Biochemist: Which surface of the target, a DUF3090 family protein from Actinomycetota, does this nanobody cover?

The target sequence: MSDGAEFGEADRLAVGAFGEPGQRVFLLQIGQGERVLTVKVEKGQVTELVASLERVMADRPLDSSPDRTAARLADHAEPEWVVGSIRLGYDSRTERVALVLEEFRGEVAQDDDEPATALILISPQQVAALVAEVSDLVAAGRPSCDLCGYPLDPSGHVCPKTNGHRPPKL

The starting nanobody: QVQLVESGGGLVQPGGRLRLSCAASGFTVVFDINQWYRQSPGTERELVAAIRLVGSETDYGDSVKGRFTISRDNAKTTVYLEMNSLKPEDTATYYCSARDFEGQYWGRGTQVTVSS

Predicted complex (target, then binder):
Amino acid sequence: MSDGAEFGEADRLAVGAFGEPGQRVFLLQIGQGERVLTVKVEKGQVTELVASLERVMADRPLDSSPDRTAARLADHAEPEWVVGSIRLGYDSRTERVALVLEEFRGEVAQDDDEPATALILISPQQVAALVAEVSDLVAAGRPSCDLCGYPLDPSGHVCPKTNGHRPPKL
Amino acid sequence: QVQLVESGGGLVQPGGRLRLSCAASGFTVVFDINQWYRQSPGTERELVAAIRLVGSETDYGDSVKGRFTISRDNAKTTVYLEMNSLKPEDTATYYCSARDFEGQYWGRGTQVTVSS
Repeated sequence: MSDGAEFGEADRLAVGAFGEPGQRVFLLQIGQGERVLTVKVEKGQVTELVASLERVMADRPLDSSPDRTAARLADHAEPEWVVGSIRLGYDSRTERVALVLEEFRGEVAQDDDEPATALILISPQQVAALVAEVSDLVAAGRPSCDLCGYPLDPSGHVCPKTNGHRPPKL
Repeated sequence: QVQLVESGGGLVQPGGRLRLSCAASGFTVVFDINQWYRQSPGTERELVAAIRLVGSETDYGDSVKGRFTISRDNAKTTVYLEMNSLKPEDTATYYCSARDFEGQYWGRGTQVTVSS
């Protein structure tokens, strides 16, 4: 996986948090055209990502009222891999932030087992939308359904994945 | 703080080969351009090779084109310079350089000496 890890200019950049408070699973989704990648991230990683994005964009005005719907991952998708690191670059030719994701490698990984990597270019508008959505997810602490990914209400949740039957509380 | 550390320099005979490495530390960003420069005493630094983050596009100085190859690891933390068919004219201190959104950074350099 070499140049295939480069997605070009994103038309999909979304984040979601799913599951019970204190046990939420965060997913990040990137894509361009038919190429879509969903990965698992930790809360701390997305918090650090927002801080880094704000640093990269410090001299560039961000939209104060971004359309956060585009950055919201509404449906739980199965992640292809777990992120070990998130790094940011800046591509001066397109004036876009380069988002570089690298797969987490366990301690027993072989040297010839190359971690998966992904590079995607995101626009200032996508940065603003993502920052706003992550801030809401972290501040709200909303639990989400592990099966369907929709937010859980305190009173319960009718999960579309369970044929309409109410699942037990987690 | 970002720090760049070169390694792999040394003494080699004409026609020989060396591989230089540049490892970056102290950072959570990736560089949008990585470069190798060289300088001989009494001359100005000259660009040897460059590699961009996006597309892995490369560029080379005319005097090394076809003999040197710049590359980097998949994690984008180490940049290499493969030097083949070395000539006495390649004798210089080789510096790696990197640029991110905050500025440009330089290593301390590593000496390459091509001599009989």

Structural biologist: Mainly a set of strands, with an adjoining loop and part of a helix. Binder Val30 in CDR1 rests on target Arg87 and Val100 and shares a backbone hydrogen bond with target Leu88. In CDR2, binder Val54 lies against target Asp91 and Leu121, while binder Glu57 forms a salt bridge with target Arg93. Every structure and change in binding here is computed, not measured.

Biochemist: What happens with D32P in CDR1 and F101P in CDR3?

Structural biologist: Predicted affinity decreases sharply. Binder Asp32 only grazes target Tyr90 and Ser92, but binder Phe101 packs against target Val56 and Tyr90. The variant cannot be placed reliably. Losing the ring could matter, as could proline's constraint on either loop.

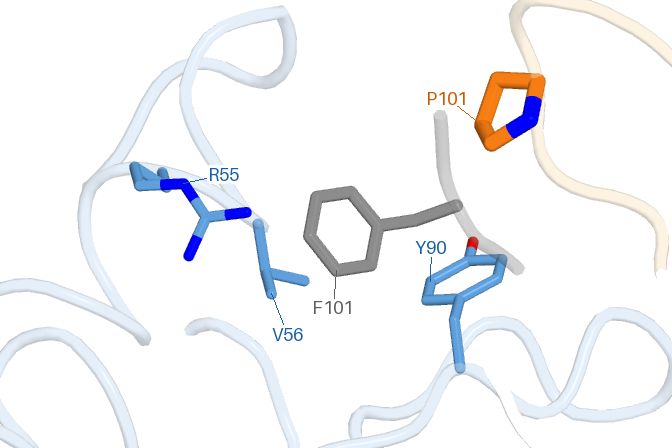
F101P, laid onto the earlier pose, with the old side chain gray, the new one orange, and target Arg55, Val56 and Tyr90 blue. Dashes in these pictures mark polar contacts in a single prediction; a bond that most other predictions lack is treated as absent in the text.

Biochemist: And T28S with V54L?

Structural biologist: The pair is predicted to weaken binding. Binder Thr28 in CDR1 skims the target strand from Ile86 to Leu88, whereas binder Val54 is already packed, so a longer leucine may fit poorly. Without a dependable pose, that remains a guess.

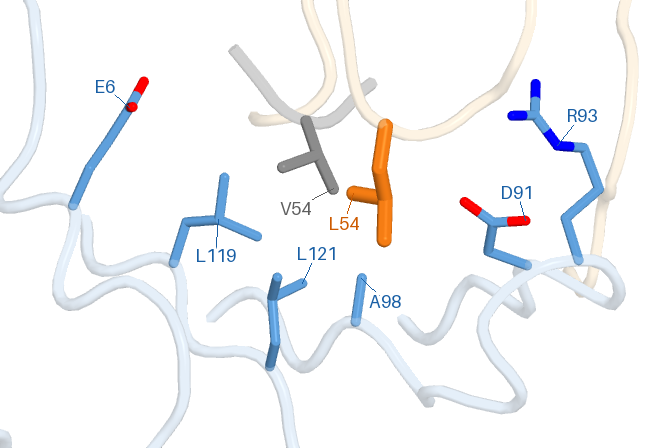
V54L with target Asp91, Arg93, Leu119 and Leu121.

Biochemist: How about D32L with R52W in CDR2?

Structural biologist: Predicted binding is greatly reduced, so the starting design remains the current lead. Binder Arg52 sits against target Arg93, and tryptophan would remove that meeting of positive charges. Leucine, however, may suit the polar surroundings of target Ser92 badly. No trustworthy pose emerges to check either idea.

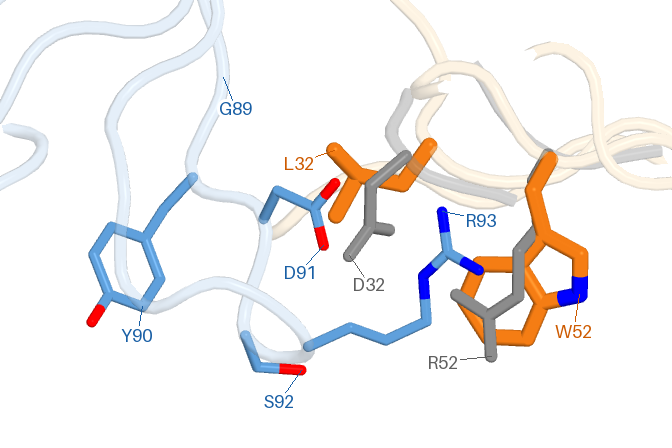
D32L and R52W with the target stretch from Gly89 to Arg93.

Biochemist: What do D32E and R52Y do at those same positions?

Structural biologist: Predicted affinity increases, and this variant becomes the current lead. Binder Glu32, one carbon longer than aspartate, reaches target Asp91 and Ser92 and hydrogen bonds to the serine's side chain and backbone, although it approaches the aspartate's like charge. Binder Tyr52 still lies against target Arg93, without the repulsion. Binder Phe27 also gains contact with target Arg87. Either edit, or both, could explain the gain.

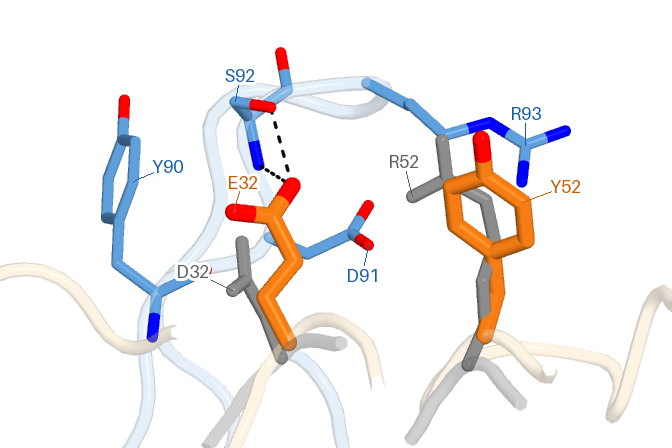
D32E and R52Y with target Tyr90, Asp91, Ser92 and Arg93.

Biochemist: What about E32Y with S56H in CDR2?

Structural biologist: That is predicted to be very harmful. Binder Ser56 only brushes target Glu6, while binder Glu32 has hydrogen bonds to lose. A bulky ring probably cannot reproduce them, though the variant's placement is too uncertain to tell.

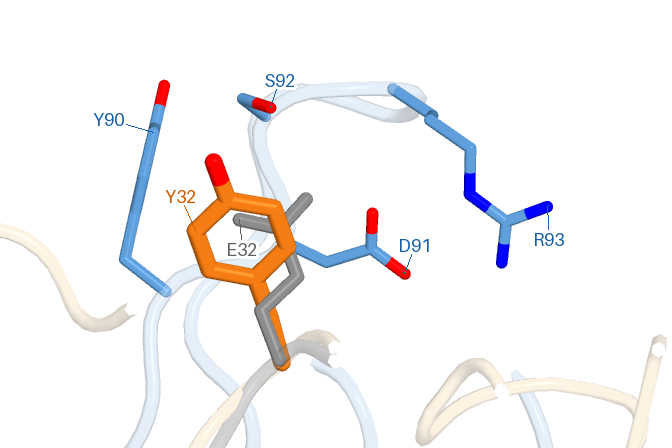
E32Y with the target stretch from Tyr90 to Arg93.

Biochemist: And T28N with V29I, both in CDR1?

Structural biologist: Predicted binding is improved, and both edits join the current lead. Where threonine hardly engaged, binder Asn28 hydrogen bonds to target Glu48, rests on target Arg87 and pairs its backbone with target Leu88. Binder Ile29 remains as peripheral as valine was, and binder Phe27 loses its packing on target Arg87. Better pairing along the strand is plausible, but neither edit is isolated.

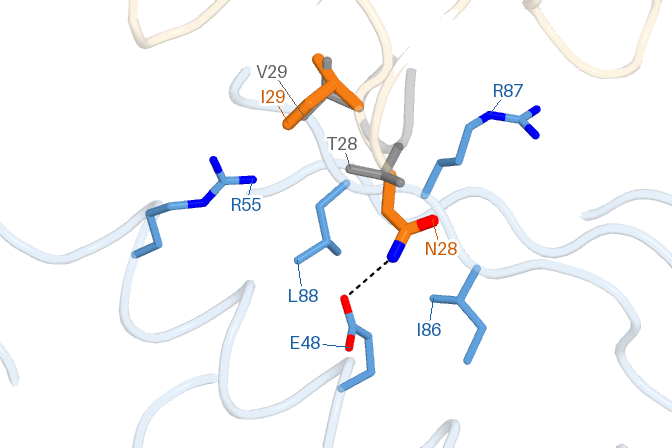
T28N and V29I with target Glu48, Arg55, Arg87 and Leu88.

Biochemist: How does N28D with E32N fare?

Structural biologist: It is far inferior by the score, with no reliable pose. Aspartate would put a negative charge near target Glu48, and the shorter asparagine at binder position 32 may not reach target Ser92. Both could contribute.

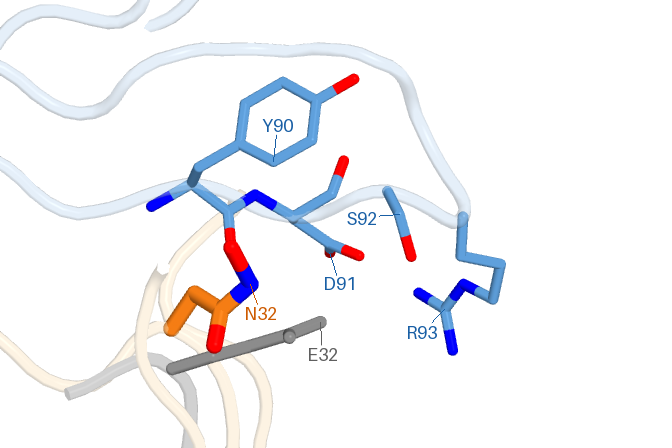
E32N with target Tyr90, Asp91, Ser92 and Arg93.

Biochemist: What of V30L with L53V in CDR2?

Structural biologist: Predicted affinity decreases. Binder Leu30 keeps valine's contacts and adds target Ala98, but shortening binder Leu53 nearly removes its packing against target Leu119. Binder framework residues Asn74 and Thr77 gain contacts with target Thr117 and Arg87, respectively. The lost hydrophobic contact may outweigh these additions, or the new leucine may crowd the strands.

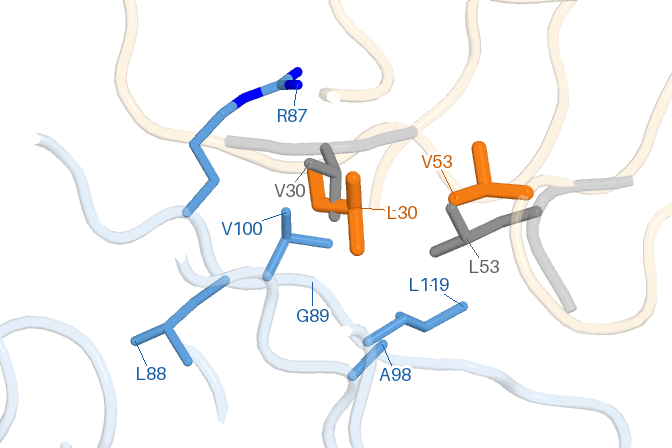
V30L and L53V with target Arg87, Leu88, Ala98, Val100 and Leu119.

Biochemist: And N28Q with V54K?

Structural biologist: Together they are predicted to weaken binding greatly. Binder Gln28 loses asparagine's hydrogen bonds and only grazes the strand. Binder Lys54 holds no lasting contact, giving up valine's packing and its backbone hydrogen bond to target Arg93. New contacts from binder Leu53 to target Asp91 and Ala98, and from binder Asn74 to target Gly4, apparently cannot compensate.

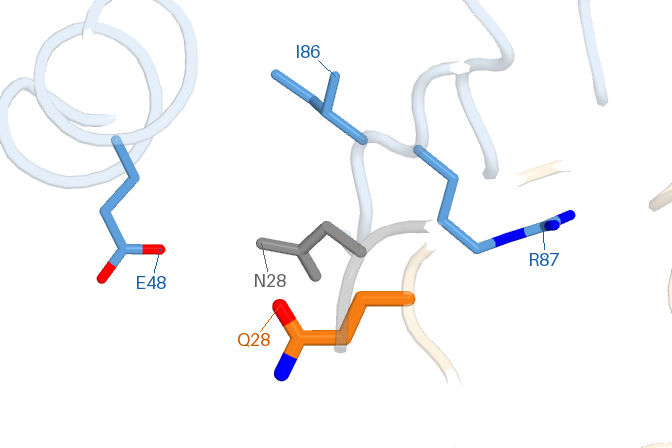
N28Q with target Glu48, Ile86 and Arg87.

Biochemist: What comes of Y52D with V54S?

Structural biologist: Predicted binding is much reduced, and the pose is unresolved. Aspartate might attract target Arg93, but it removes the ring lying against that residue, while serine offers target Leu121 less hydrophobic surface than valine. Packing may matter more here than a complementary charge.

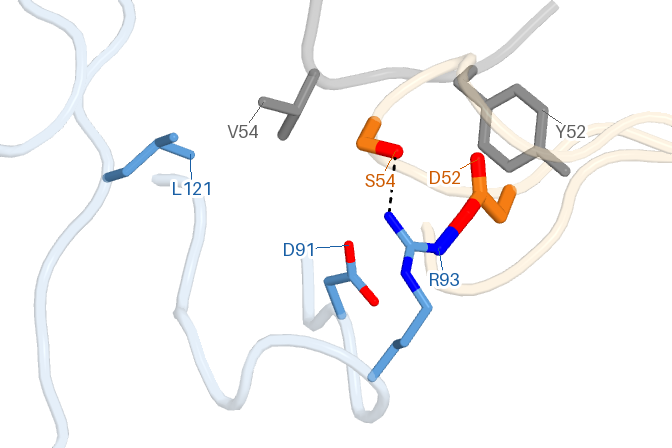
V54S and Y52D with target Asp91, Arg93 and Leu121.

Biochemist: How about S56G with D100S in CDR3?

Structural biologist: These are predicted to be helpful, and both enter the current lead. Neither position touches the target consistently, before or after, so their own contacts do not explain it. Binder Phe101 does gain packing against target Arg55 in the helix, perhaps through a shift in loop shape.

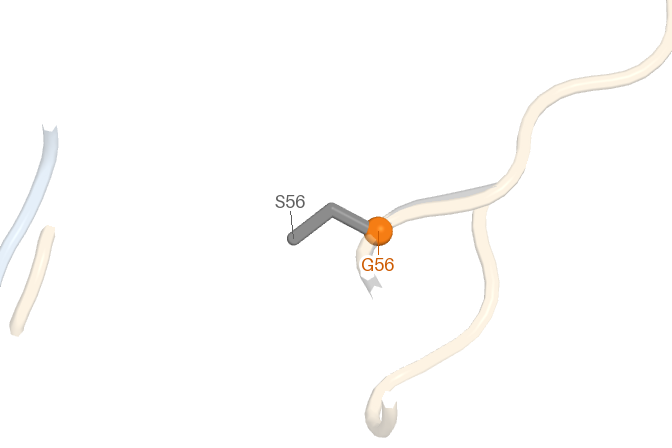
S56G, with no target residue close enough to be drawn.

Biochemist: What happens with N28W and Y52D?

Structural biologist: Predicted affinity decreases steeply, and no convincing pose remains. In the current lead, binder Asn28 retains only its backbone bond to target Leu88, which a large tryptophan might disrupt. Aspartate again removes the ring beside target Arg93, so the blame cannot be assigned.

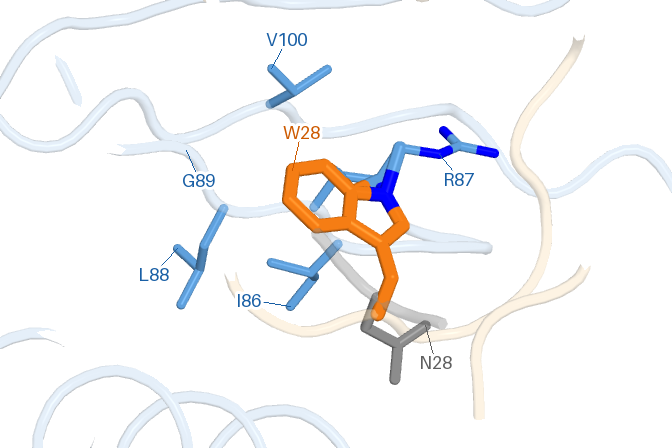
N28W with target Ile86, Arg87, Leu88, Gly89 and Val100.

Biochemist: And N28T with I29V?

Structural biologist: Restoring those starting residues is predicted to be harmful. Binder Thr28 keeps the backbone bond to target Leu88, and binder Val29 stays marginal, so local contacts explain little. Binder Phe101 loses its contact with target Arg55, which suggests an indirect effect.

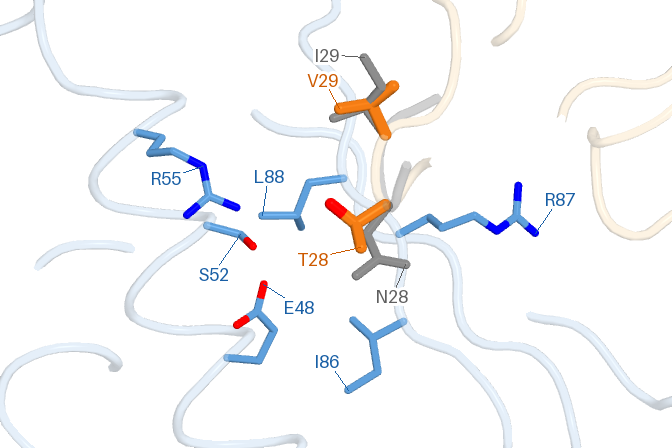
N28T and I29V with target Glu48, Arg55, Arg87 and Leu88.

Biochemist: What about Y52W with G55E in CDR2?

Structural biologist: Predicted binding is essentially unchanged, and the current lead stays. Binder Trp52 lies against target Arg93 as tyrosine does, and binder position 55 has no stable contact as either residue. This tolerance hints that D32L was the problem in the earlier tryptophan variant, although the backgrounds differ.

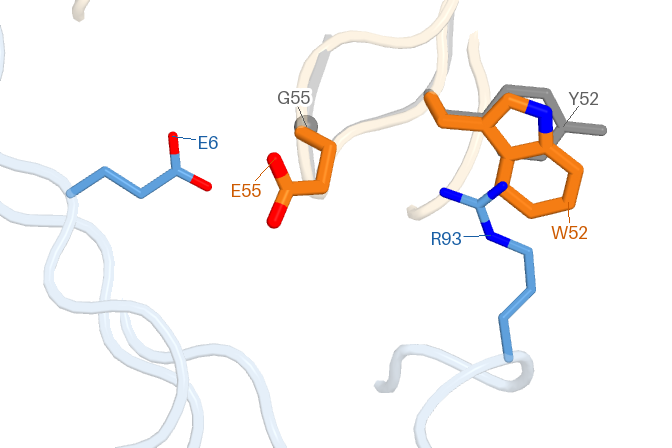
Y52W and G55E with target Glu6 and Arg93.

Biochemist: How does Y52I with F101D do?

Structural biologist: It is predicted to weaken binding severely, and its position on the target is uncertain. Two binder rings disappear, one against target Arg93 and one against target Arg55 and Val56. Isoleucine lacks a flat face for arginine, and aspartate is a poor partner for valine, so either loss could matter.

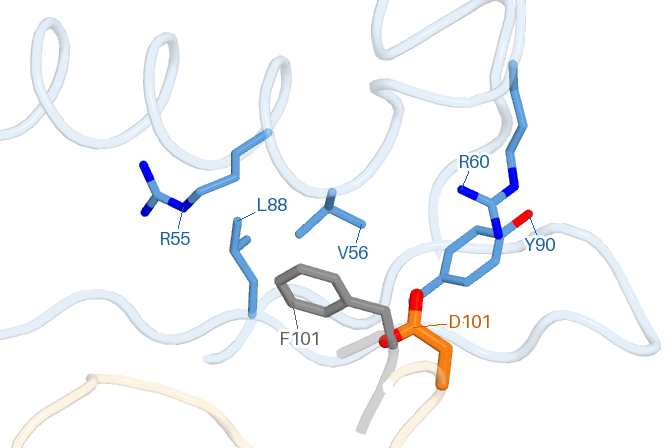
F101D with target Arg55, Val56, Arg60, Leu88 and Tyr90.

Biochemist: Which design comes out best overall?

Structural biologist: The one carrying T28N, V29I, D32E, R52Y, S56G and D100S. It is far superior to the start by the score, and its interface is predicted with moderate confidence.

Its sequence: QVQLVESGGGLVQPGGRLRLSCAASGFNIVFEINQWYRQSPGTERELVAAIYLVGGETDYGDSVKGRFTISRDNAKTTVYLEMNSLKPEDTATYYCSARSFEGQYWGRGTQVTVSS

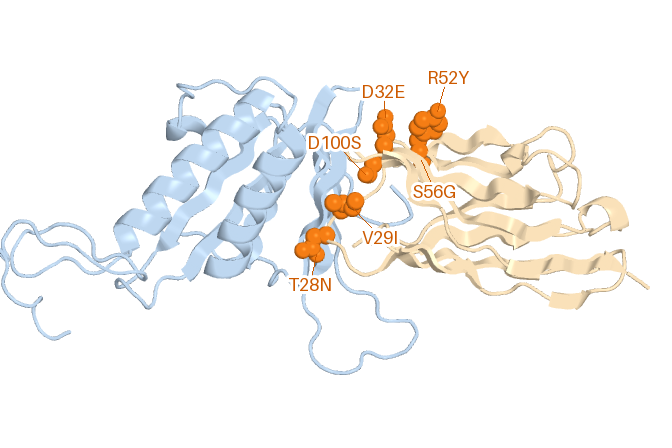
The final complex, with the target pale blue, the binder pale orange and side chains that differ from the start as orange spheres.

Biochemist: So what does this target want from a binder?

Structural biologist: Along the strands, the predictions favor backbone pairing with target Leu88 through binder Asn28 and Val30, with Ile29 between them, and hydrophobic packing from binder Leu53 and Val54 onto target Leu119 and Leu121. At the loop, they favor binder Glu32, long enough to hydrogen bond to target Ser92, and an aromatic ring at binder position 52 against target Arg93, which also pairs with binder Glu57. At the helix, binder Phe101 covers target Arg55 and Val56, while binder Glu102 forms a salt bridge with that arginine.

They disfavor variants that remove those rings, replace binder Glu32 or Val54, or put bulk or negative charge at binder position 28. Because the edits come in pairs, each preference for a single position remains an inference.